A minibinder against a Leptospira thioredoxin domain-containing protein

An arginine on a loop of this Leptospira thioredoxin domain-containing protein faces three acidic side chains of a 78-residue minibinder. Nearby, target helices and strands offer a mixed hydrophobic and charged surface. All structures and effects of substitution described here are inferred from computation, not measured.

Target sequence: MMNDVFFVQRRWLLIVLVSFFAPLNADSIPQFQMKDQYGQSYSDTSVKGKPIVLMGCFLRDVEICRKQGRKLYWKMQNLLWKESNKVNFLMYLDLKESNKIVEEYIEESKHKQYETILLDRKGQLTNGLTRGEVYIRIYNKSGKLLSSIYKSEIEETLIQEVYEILKKEI

Starting binder: MPRFPDPFGDIFGFSRNPELAQRVLDFVLDISENGVDVDDPNNPDVILARRLLRLLSRFAETGSEEDREEIERLLAEQ

In silico complex, binder last:
């Protein structure tokens, strides 16, 4: 009886403590400064002014983001069509667990790429990300969060939801 | 017509052979995670990691079957 009460109280305290430490900036685009693979600089202030789709993964999960990111991006380009340039699509790769050999390879490969990838060496964009998932956030033009999504596979219902959000914000 | 860019590009050759590219990437990341000093140019794992990435880069660019086979042979020896 006494042990059951203590066991429940410890689990409740754990839940409460996790809640107290929730990120204070969850409603706004996180403060960041980083470059893409071409050396072009991006920041939370420079990307505002359009609705933002921010999408990325851990380095080890890059193929998931490549595959799922292409699906979402491609679908949005088709649905938005001529208005697609009114949305700021930002793709990033978390490089916190990279190493010098991989970094040199990325640098040597930069002129083989047409698409921009933000190189998140400090992990500024991946708070709360789990291995095997794509972290997708949608912000309005002022950088206020409209949707926050973690998925291993992007389904049609999510694609439609993203489209409806973006259509309203354009 | 250019409405279909690949937002992540093909940095590691994933479009040609995603399984092979992932194996190379995992090997290269694993060596530093396992404590290998990646600044040591004489460490056999560092030498192999750099060779694998150069072969992967050439395979990604050209589709060379010889390069694919060499990558697979080198990985199988691990």
């Amino acid at each position: 009886m006494m042990n059951d009460v203590f066991f429940v109280q410890r689990r409740w305290l754990l839940i409460v403590l996790v809640s107290f430490f929730a990120p204070l900036n969850a409603d706004s685009i996180p403060q960041f400064q980083m470059k893409d693979q071409y050396g072009q600089s991006y920041s939370d202030t420079s990307v505002k002014g359009k609705p933002i789709v921010l999408m990325g993964c851990f380095l080890r999960d890059v193929e998931i983001c490549r595959k799922q990111g292409r699906k979402l991006y491609w679908k949005m380009q088709n649905l938005l069509w001529k208005e697609s340039n009114k949305v700021n699509f930002l793709m990033y790769l978390d490089l916190k667990e990279s190493n010098k050999i991989v970094e040199e390879y990325i640098e040597e490969s930069k002129h083989k790429q047409y698409e921009t990838i933000l190189l998140d060496r400090k992990g500024q964009l991946t708070n709360g990300l789990t291995r095997g998932e794509v972290y997708i956030r949608i912000y309005n033009k002022s950088g206020k969060l409209l949707s926050s999504i973690y998925k291993s596979e992007i389904e049609e219902t999510l694609i439609q939801e993203v489209y409806e959000i973006l259509k309203k914000e354009i | 017509m250019p409405r279909f860019p690949d937002p992540f590009g093909d940095i590691f050759g994933f479009s040609r052979n995603p399984e092979l590219a992932q194996r190379v990437l995992d090997f290269v990341l694993d060596i530093s995670e396992n404590g290998v000093d990646v600044d040591d140019p004489n460490n056999p794992d560092v030498i192999l990691a750099r060779r694998l990435l150069r072969l992967l880069s050439r395979f990604a660019e050209t589709g060379s079957e010889e390069d694919r086979e060499e990558i697979e042979r080198l990985l199988a020896e691990q």

The arginine is target R60, paired with D26, D30 and E33 of the binder's second helix. The binder's N-terminal loop and first helix lie along target R66, R70, Y73 and M91, and its third helix meets target I101 and Y105. Each mutant is compared with the parent, the best design so far. Substituted residues always belong to the binder, and the partners they contact to the target.

The first mutant combines R3D, I11V, G13P and F14S. In the parent, R3 grazes W74, I11 meets Y105 and Q113, G13 has no steady partner, and F14 lies against V62, E63 and R66. The calculation favors this mutant, which becomes the parent. V11 settles among L93, I106 and I117, while P13 rests on Y105 and forms a backbone hydrogen bond with R66; D3 and S14 contribute little contact. Valine suits these aliphatic neighbors and proline may stiffen the loop, though neither effect is isolated.

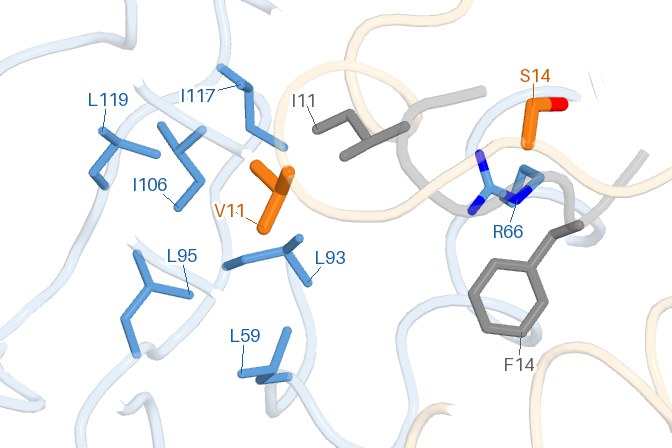
I11V and F14S near target R66, L93, I106 and I117, with the old binder overlaid on the new pose, old side chains gray, new ones orange and target residues blue. Throughout, dashed lines are the polar contacts of just the one model drawn; the text goes by what most predictions agree on, which may be fewer bonds.

F12E, P13Y, P18N and L29Y replace two residues whose backbones bond to R66 (F12 and P13), one that brushes E63, and a leucine lying on L59 and R60. The set is predicted to be severely damaging. The binder shifts, E12 finds no steady partner, Y13 moves to K67 and Y29 reaches E97. Binder D6 also loses its salt bridge to R66, suggesting that the altered loop unsettles its neighbors.

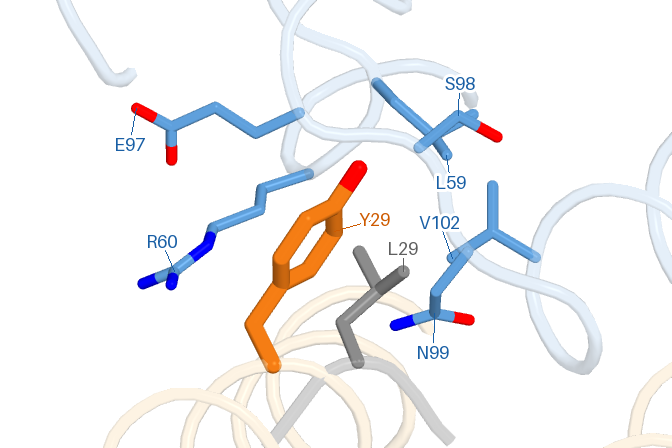
L29Y beside target L59, R60, E97 and V102.

D6, which lies on R66 and R70 and pairs with the former, changes next in D6T, together with G9V, D26E and V28M. G9 bonds through its backbone to Y105, D26 pairs with R60, and V28 meets N99 and I101. The calculation strongly disfavors the result. In a shifted pose, T6 and V9 are disengaged and E26 only skims R60, although M28 adds V102. Threonine cannot supply the lost charge, and valine may crowd a turn suited to glycine.

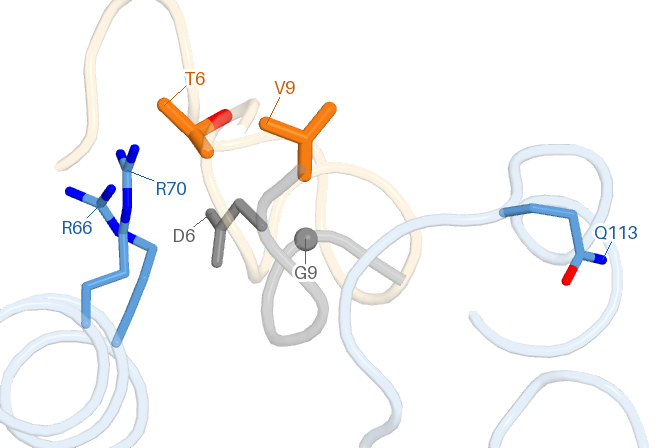
D6T and G9V with target R66, R70 and Q113.

Another mutant carries P5F, D10A, V38T and A60G. P5 contacts R70 and E115, D10 contacts Q37, S109 and Q113, V38 touches I101, and A60 has no steady partner. These changes are predicted to be advantageous and are carried forward as the new parent. F5 keeps the backbone bond to R70 and spreads over Y73 and M91. A10 fits against Q37 and Y114, and T38 gains a hydrogen bond to the K100 backbone. The added nonpolar burial and the new bond could both contribute.

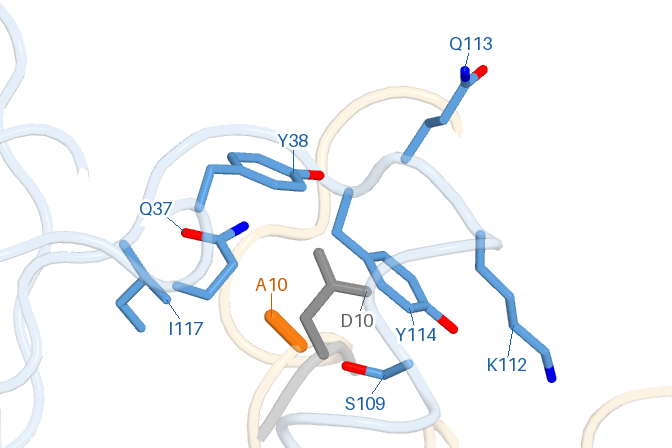
D10A among target Q37, S109, Q113 and Y114.

D6S, P7R, L25M and L53D alter the aspartate paired with R66, a proline seated on M91, E115 and I117, and leucines touching R60 and Y105 respectively. Heavy damage is predicted. The binder is displaced, and neither S6 nor R7 holds a partner, while M25 meets L59 and D53 stays on Y105. Removing an acid and adding a base beside two target arginines probably undermines this segment.

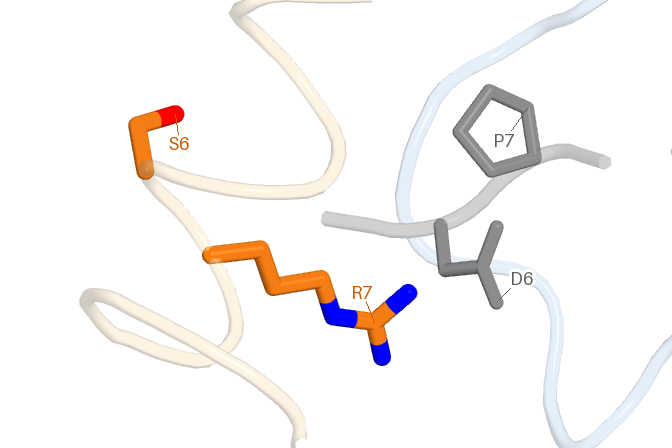
P7R and D6S, with the old binder overlaid on the new pose and no target residue near enough to draw.

The same segment changes in F5K, D6E and P7K, accompanied by E33F. F5 and P7 both cover M91, D6 pairs with R66, and E33 pairs with R60 while sitting near acidic E97. This combination is sharply disfavored. K5 moves to W74, the other three make only glancing contacts, and binder F8 loses V62 and C65. Lysines seem poor replacements for rings on a hydrophobic patch bordered by positive charge.

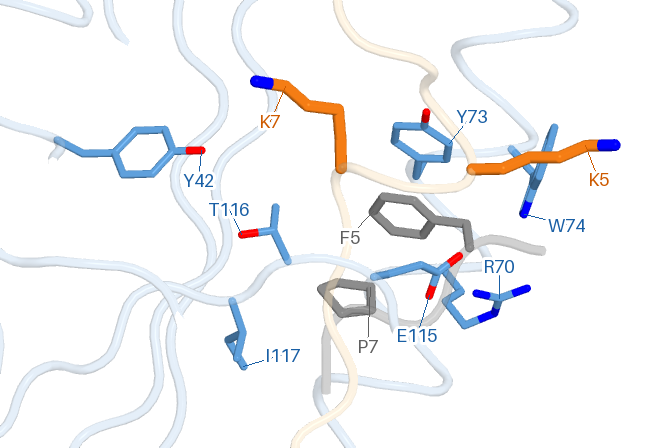
F5K and P7K near target R70, Y73, W74 and E115.

F8Y, P13E, A49F and L53M include the phenylalanine enclosed by M55, V62, C65, R66, M91, L93 and I117. P13 contacts R66 and Y105, L53 touches Y105, and A49 grazes I101. The calculation disfavors the mutant by a wide margin. Y8 remains in the pocket and bonds to the backbones of M55 and Y92, E13 gives up R66 but pairs with K112, F49 lies on I101, and M53 keeps Y105. The contacts do not explain the loss, although burying a hydroxyl or removing proline's rigidity might be costly.

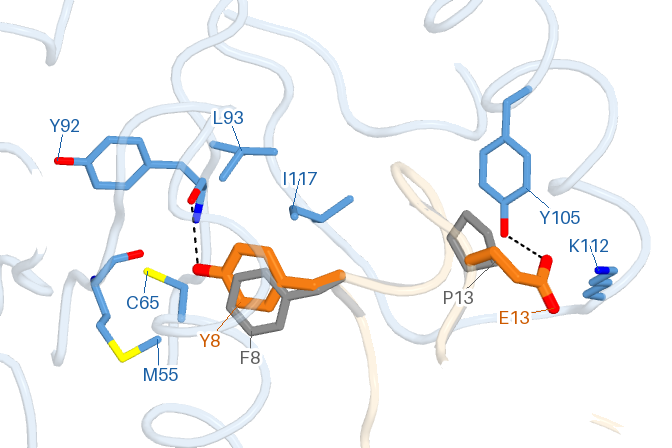
F8Y and P13E with target M55, Y92, L93, Y105 and K112.

In A10L, L29W, D30W and D39L, the outgoing residues touch Q37, S109 and Y114 (A10), L59 and R60 (L29), R60 by a salt bridge (D30), and K100 (D39). The mutant is predicted to be very damaging. It yields no reliable pose, so new contacts cannot be assigned. Added bulk and the removal of two acids near basic target residues are plausible causes.

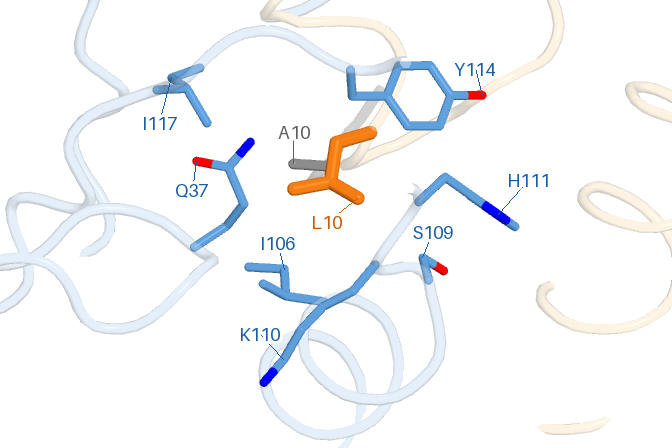
A10L near target Q37, S109 and Y114.

D3R, A10D, P13G and T38L follow. In this parent D3 forms a salt bridge with R70, A10 sits against Q37 and Y114, P13 contacts R66 and Y105, and T38 bonds to the K100 backbone. The calculation disfavors them. R3 loses the salt bridge, D10 only brushes Y114, G13 disengages, and L38 keeps its neighbors without the hydrogen bond. Several small losses probably accumulate.

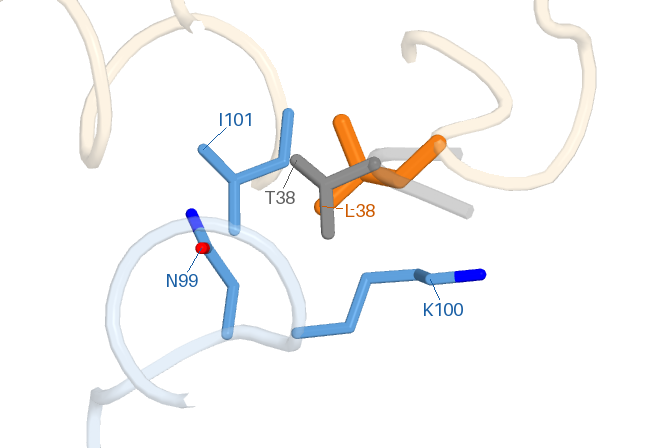
T38L beside target N99, K100 and I101.

P2E, F4D, D39S and R50K affect a proline touching R70 and W74, a phenylalanine that skims the same area, an aspartate against K100, and an arginine contacting I101 and E104. They are predicted to be tolerated, with no clear gain, so the parent stays. E2 still lies on W74, D4 remains marginal, S39 keeps K100, and K50 preserves both contacts, including the salt bridge. Little of importance appears to be exchanged.

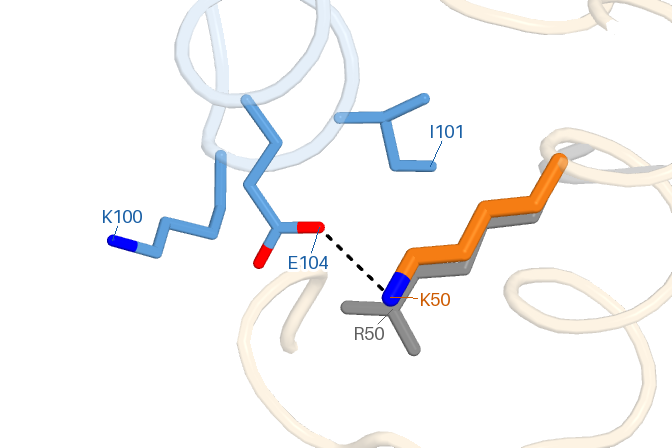
R50K with target K100, I101 and E104.

D6E, L29Y, E33Q and D39E change the partner of R66, two residues against R60 (L29 and E33), and the neighbor of K100. This mutant is disfavored. E6 pairs with R70 instead of R66, Y29 trades L59 for a hydrogen bond to E97, Q33 loses the R60 salt bridge, and E39 stays on K100. Glutamate's extra methylene may misplace the charge at position 6, but the changes around R60 could matter as much.

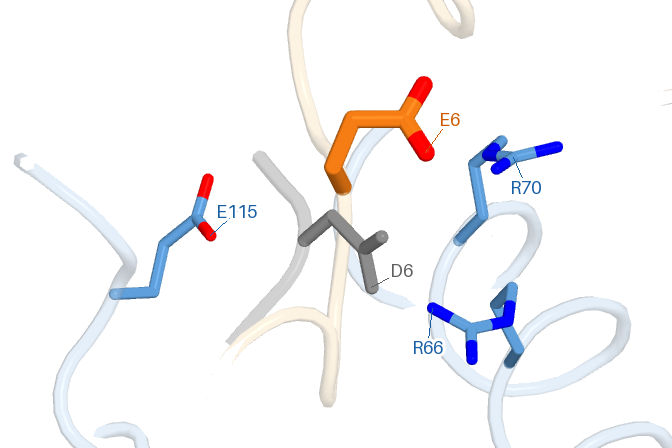
D6E near target R66, R70 and E115.

With M1S, A10G, L25F and L53A, the residues replaced lie on R70 and W74, on Q37 and Y114, on R60, and on Y105, respectively. The predicted damage is large. S1 disengages, G10 retains only its backbone bond to S109, F25 turns to Y105, and A53 scarcely reaches that tyrosine. Binder F5 also loses R70 and M91. Resizing the two leucines may disturb how the helices support the N-terminal segment.

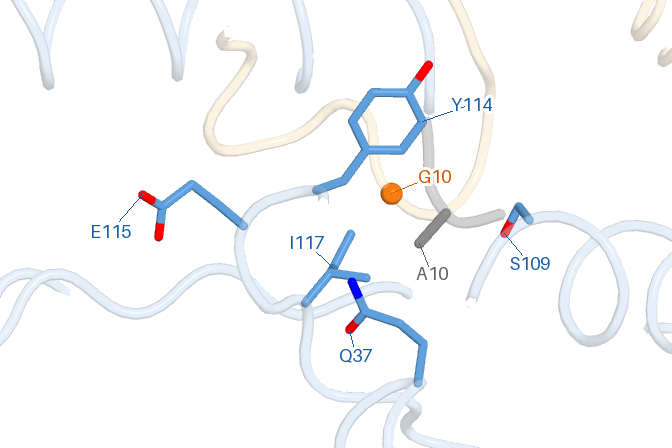
A10G near target Q37, S109 and Y114.

D6S and L25M recur with G9L and A21E. D6 pairs with R66, G9 bonds to Y105, A21 touches E63, and L25 rests on R60. The calculation weighs heavily against this set. The pose shifts, S6 and L9 lose their partners, and M25 only grazes V102. E21 pairs with R66 but lies beside like-charged E63. Apparently an acid there cannot make up for the disrupted first helix and its adjoining loop.

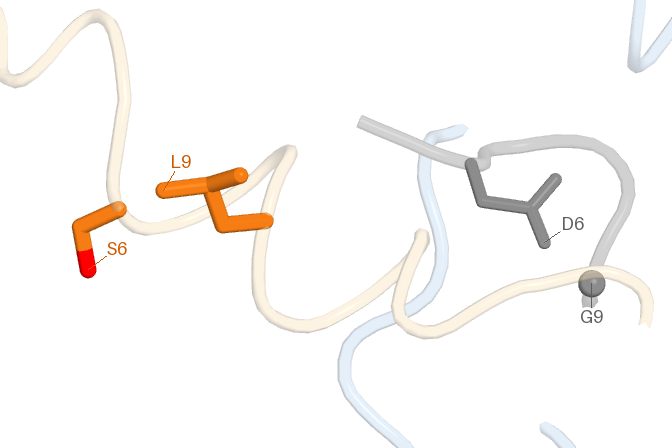
D6S and G9L, with the old binder overlaid on the new pose and no target residue within drawing range.

M1N, F5W, A10G and R50K replace the methionine on R70 and W74, the phenylalanine on Y73 and M91, the alanine on Q37 and Y114, and the arginine paired with E104. The predicted effect is neutral, and the parent is retained. W5 keeps the phenylalanine's contacts and adds G69 and W74, N1 disengages, G10 holds S109, and K50 still pairs with E104. Tolerance here points toward L25F or L53A as the source of damage in the earlier A10G mutant.

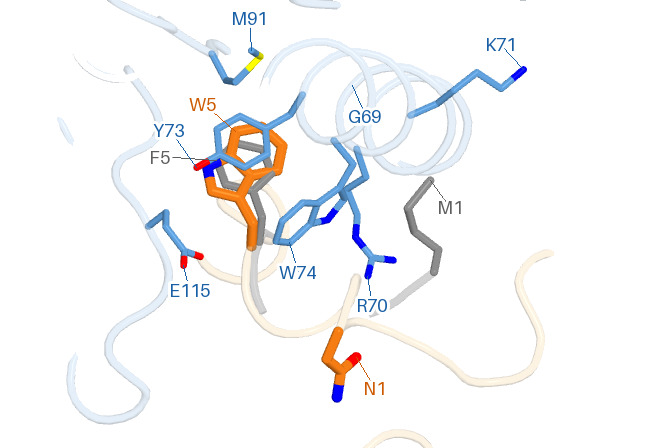
F5W and M1N with target G69, R70, Y73, W74 and M91.

P2E, F4D and D39S return with N17D. P2 touches R70 and W74, F4 skims them, D39 meets K100, and N17 has no steady partner. The calculation is essentially indifferent. E2 forms backbone bonds with R70 and W74, S39 keeps K100, and D4 and D17 make little or no contact. These peripheral positions seem to ask little of their side chains.

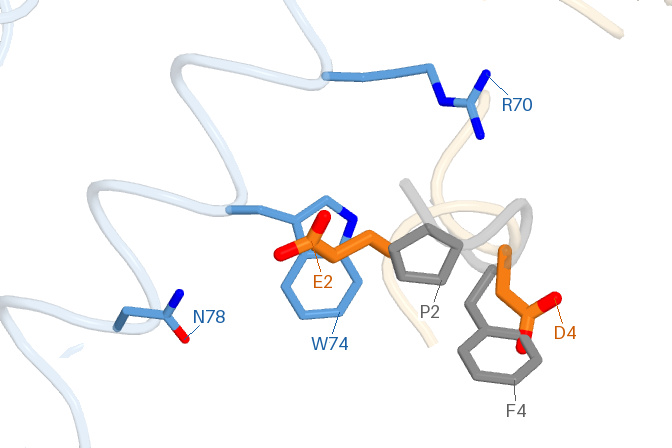
P2E and F4D near target R70, W74 and N78.

F4Y, D6Y, S14W and A49Q change the aspartate paired with R66 and three residues with only slight contacts, F4 near R70, S14 near R66 and A49 near I101. The outcome is strongly disfavored. W14 covers V62, E63 and R66, and Q49 meets I101, but Y4 disengages, Y6 only brushes Y73, and binder F5 loses R70 and E115. The added packing probably cannot replace the aspartate's hold.

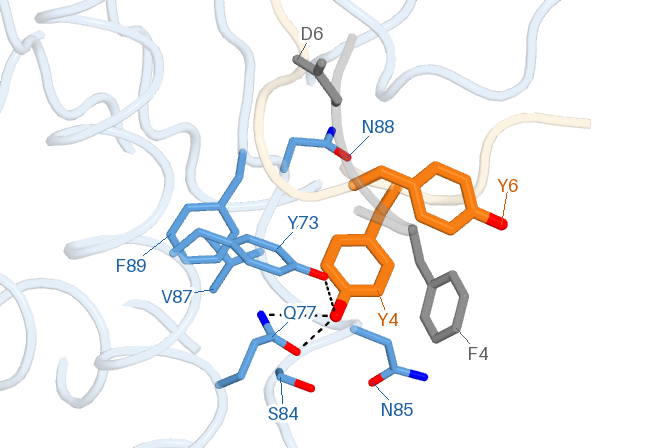
D6Y and F4Y near target Y73, Q77 and F89, with the old binder overlaid on the new pose.

The best design, whose interface is predicted with confidence, carries R3D, I11V, G13P and F14S together with P5F, D10A, V38T and A60G.

Final binder: MPDFFDPFGAVFPSSRNPELAQRVLDFVLDISENGVDTDDPNNPDVILARRLLRLLSRFGETGSEEDREEIERLLAEQ

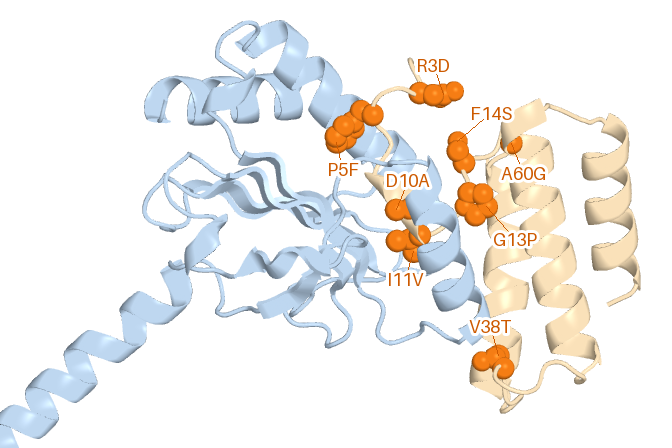
The final complex, with the target pale blue, the binder pale orange and side chains that differ from the start as orange spheres.

The predictions favor a binder anchored through positions 5 to 13, although the grouped substitutions leave individual contributions uncertain. Binder position 5 suits phenylalanine or tryptophan over target Y73 and M91. Position 6 favors aspartate beside target R66; every mutant replacing it is disfavored, even with glutamate. Binder P7, F8 and V11 supply nonpolar shapes for the surface around target M91, L93 and I117. Glycine at 9, alanine or glycine at 10, and proline at 13 complete the preferred segment.

Farther along, the calculations favor keeping binder acids at 26, 30 and 33 around target R60, leucines at 25, 29 and 53, threonine at 38 by the target K100 backbone, and arginine or lysine at 50 opposite target E104. Binder positions 1, 2, 4, 17 and 39 accept polar replacements. The features to avoid are positive charge at binder positions 5 and 7, bulk at 9 and 10, and aromatic replacements facing target R60.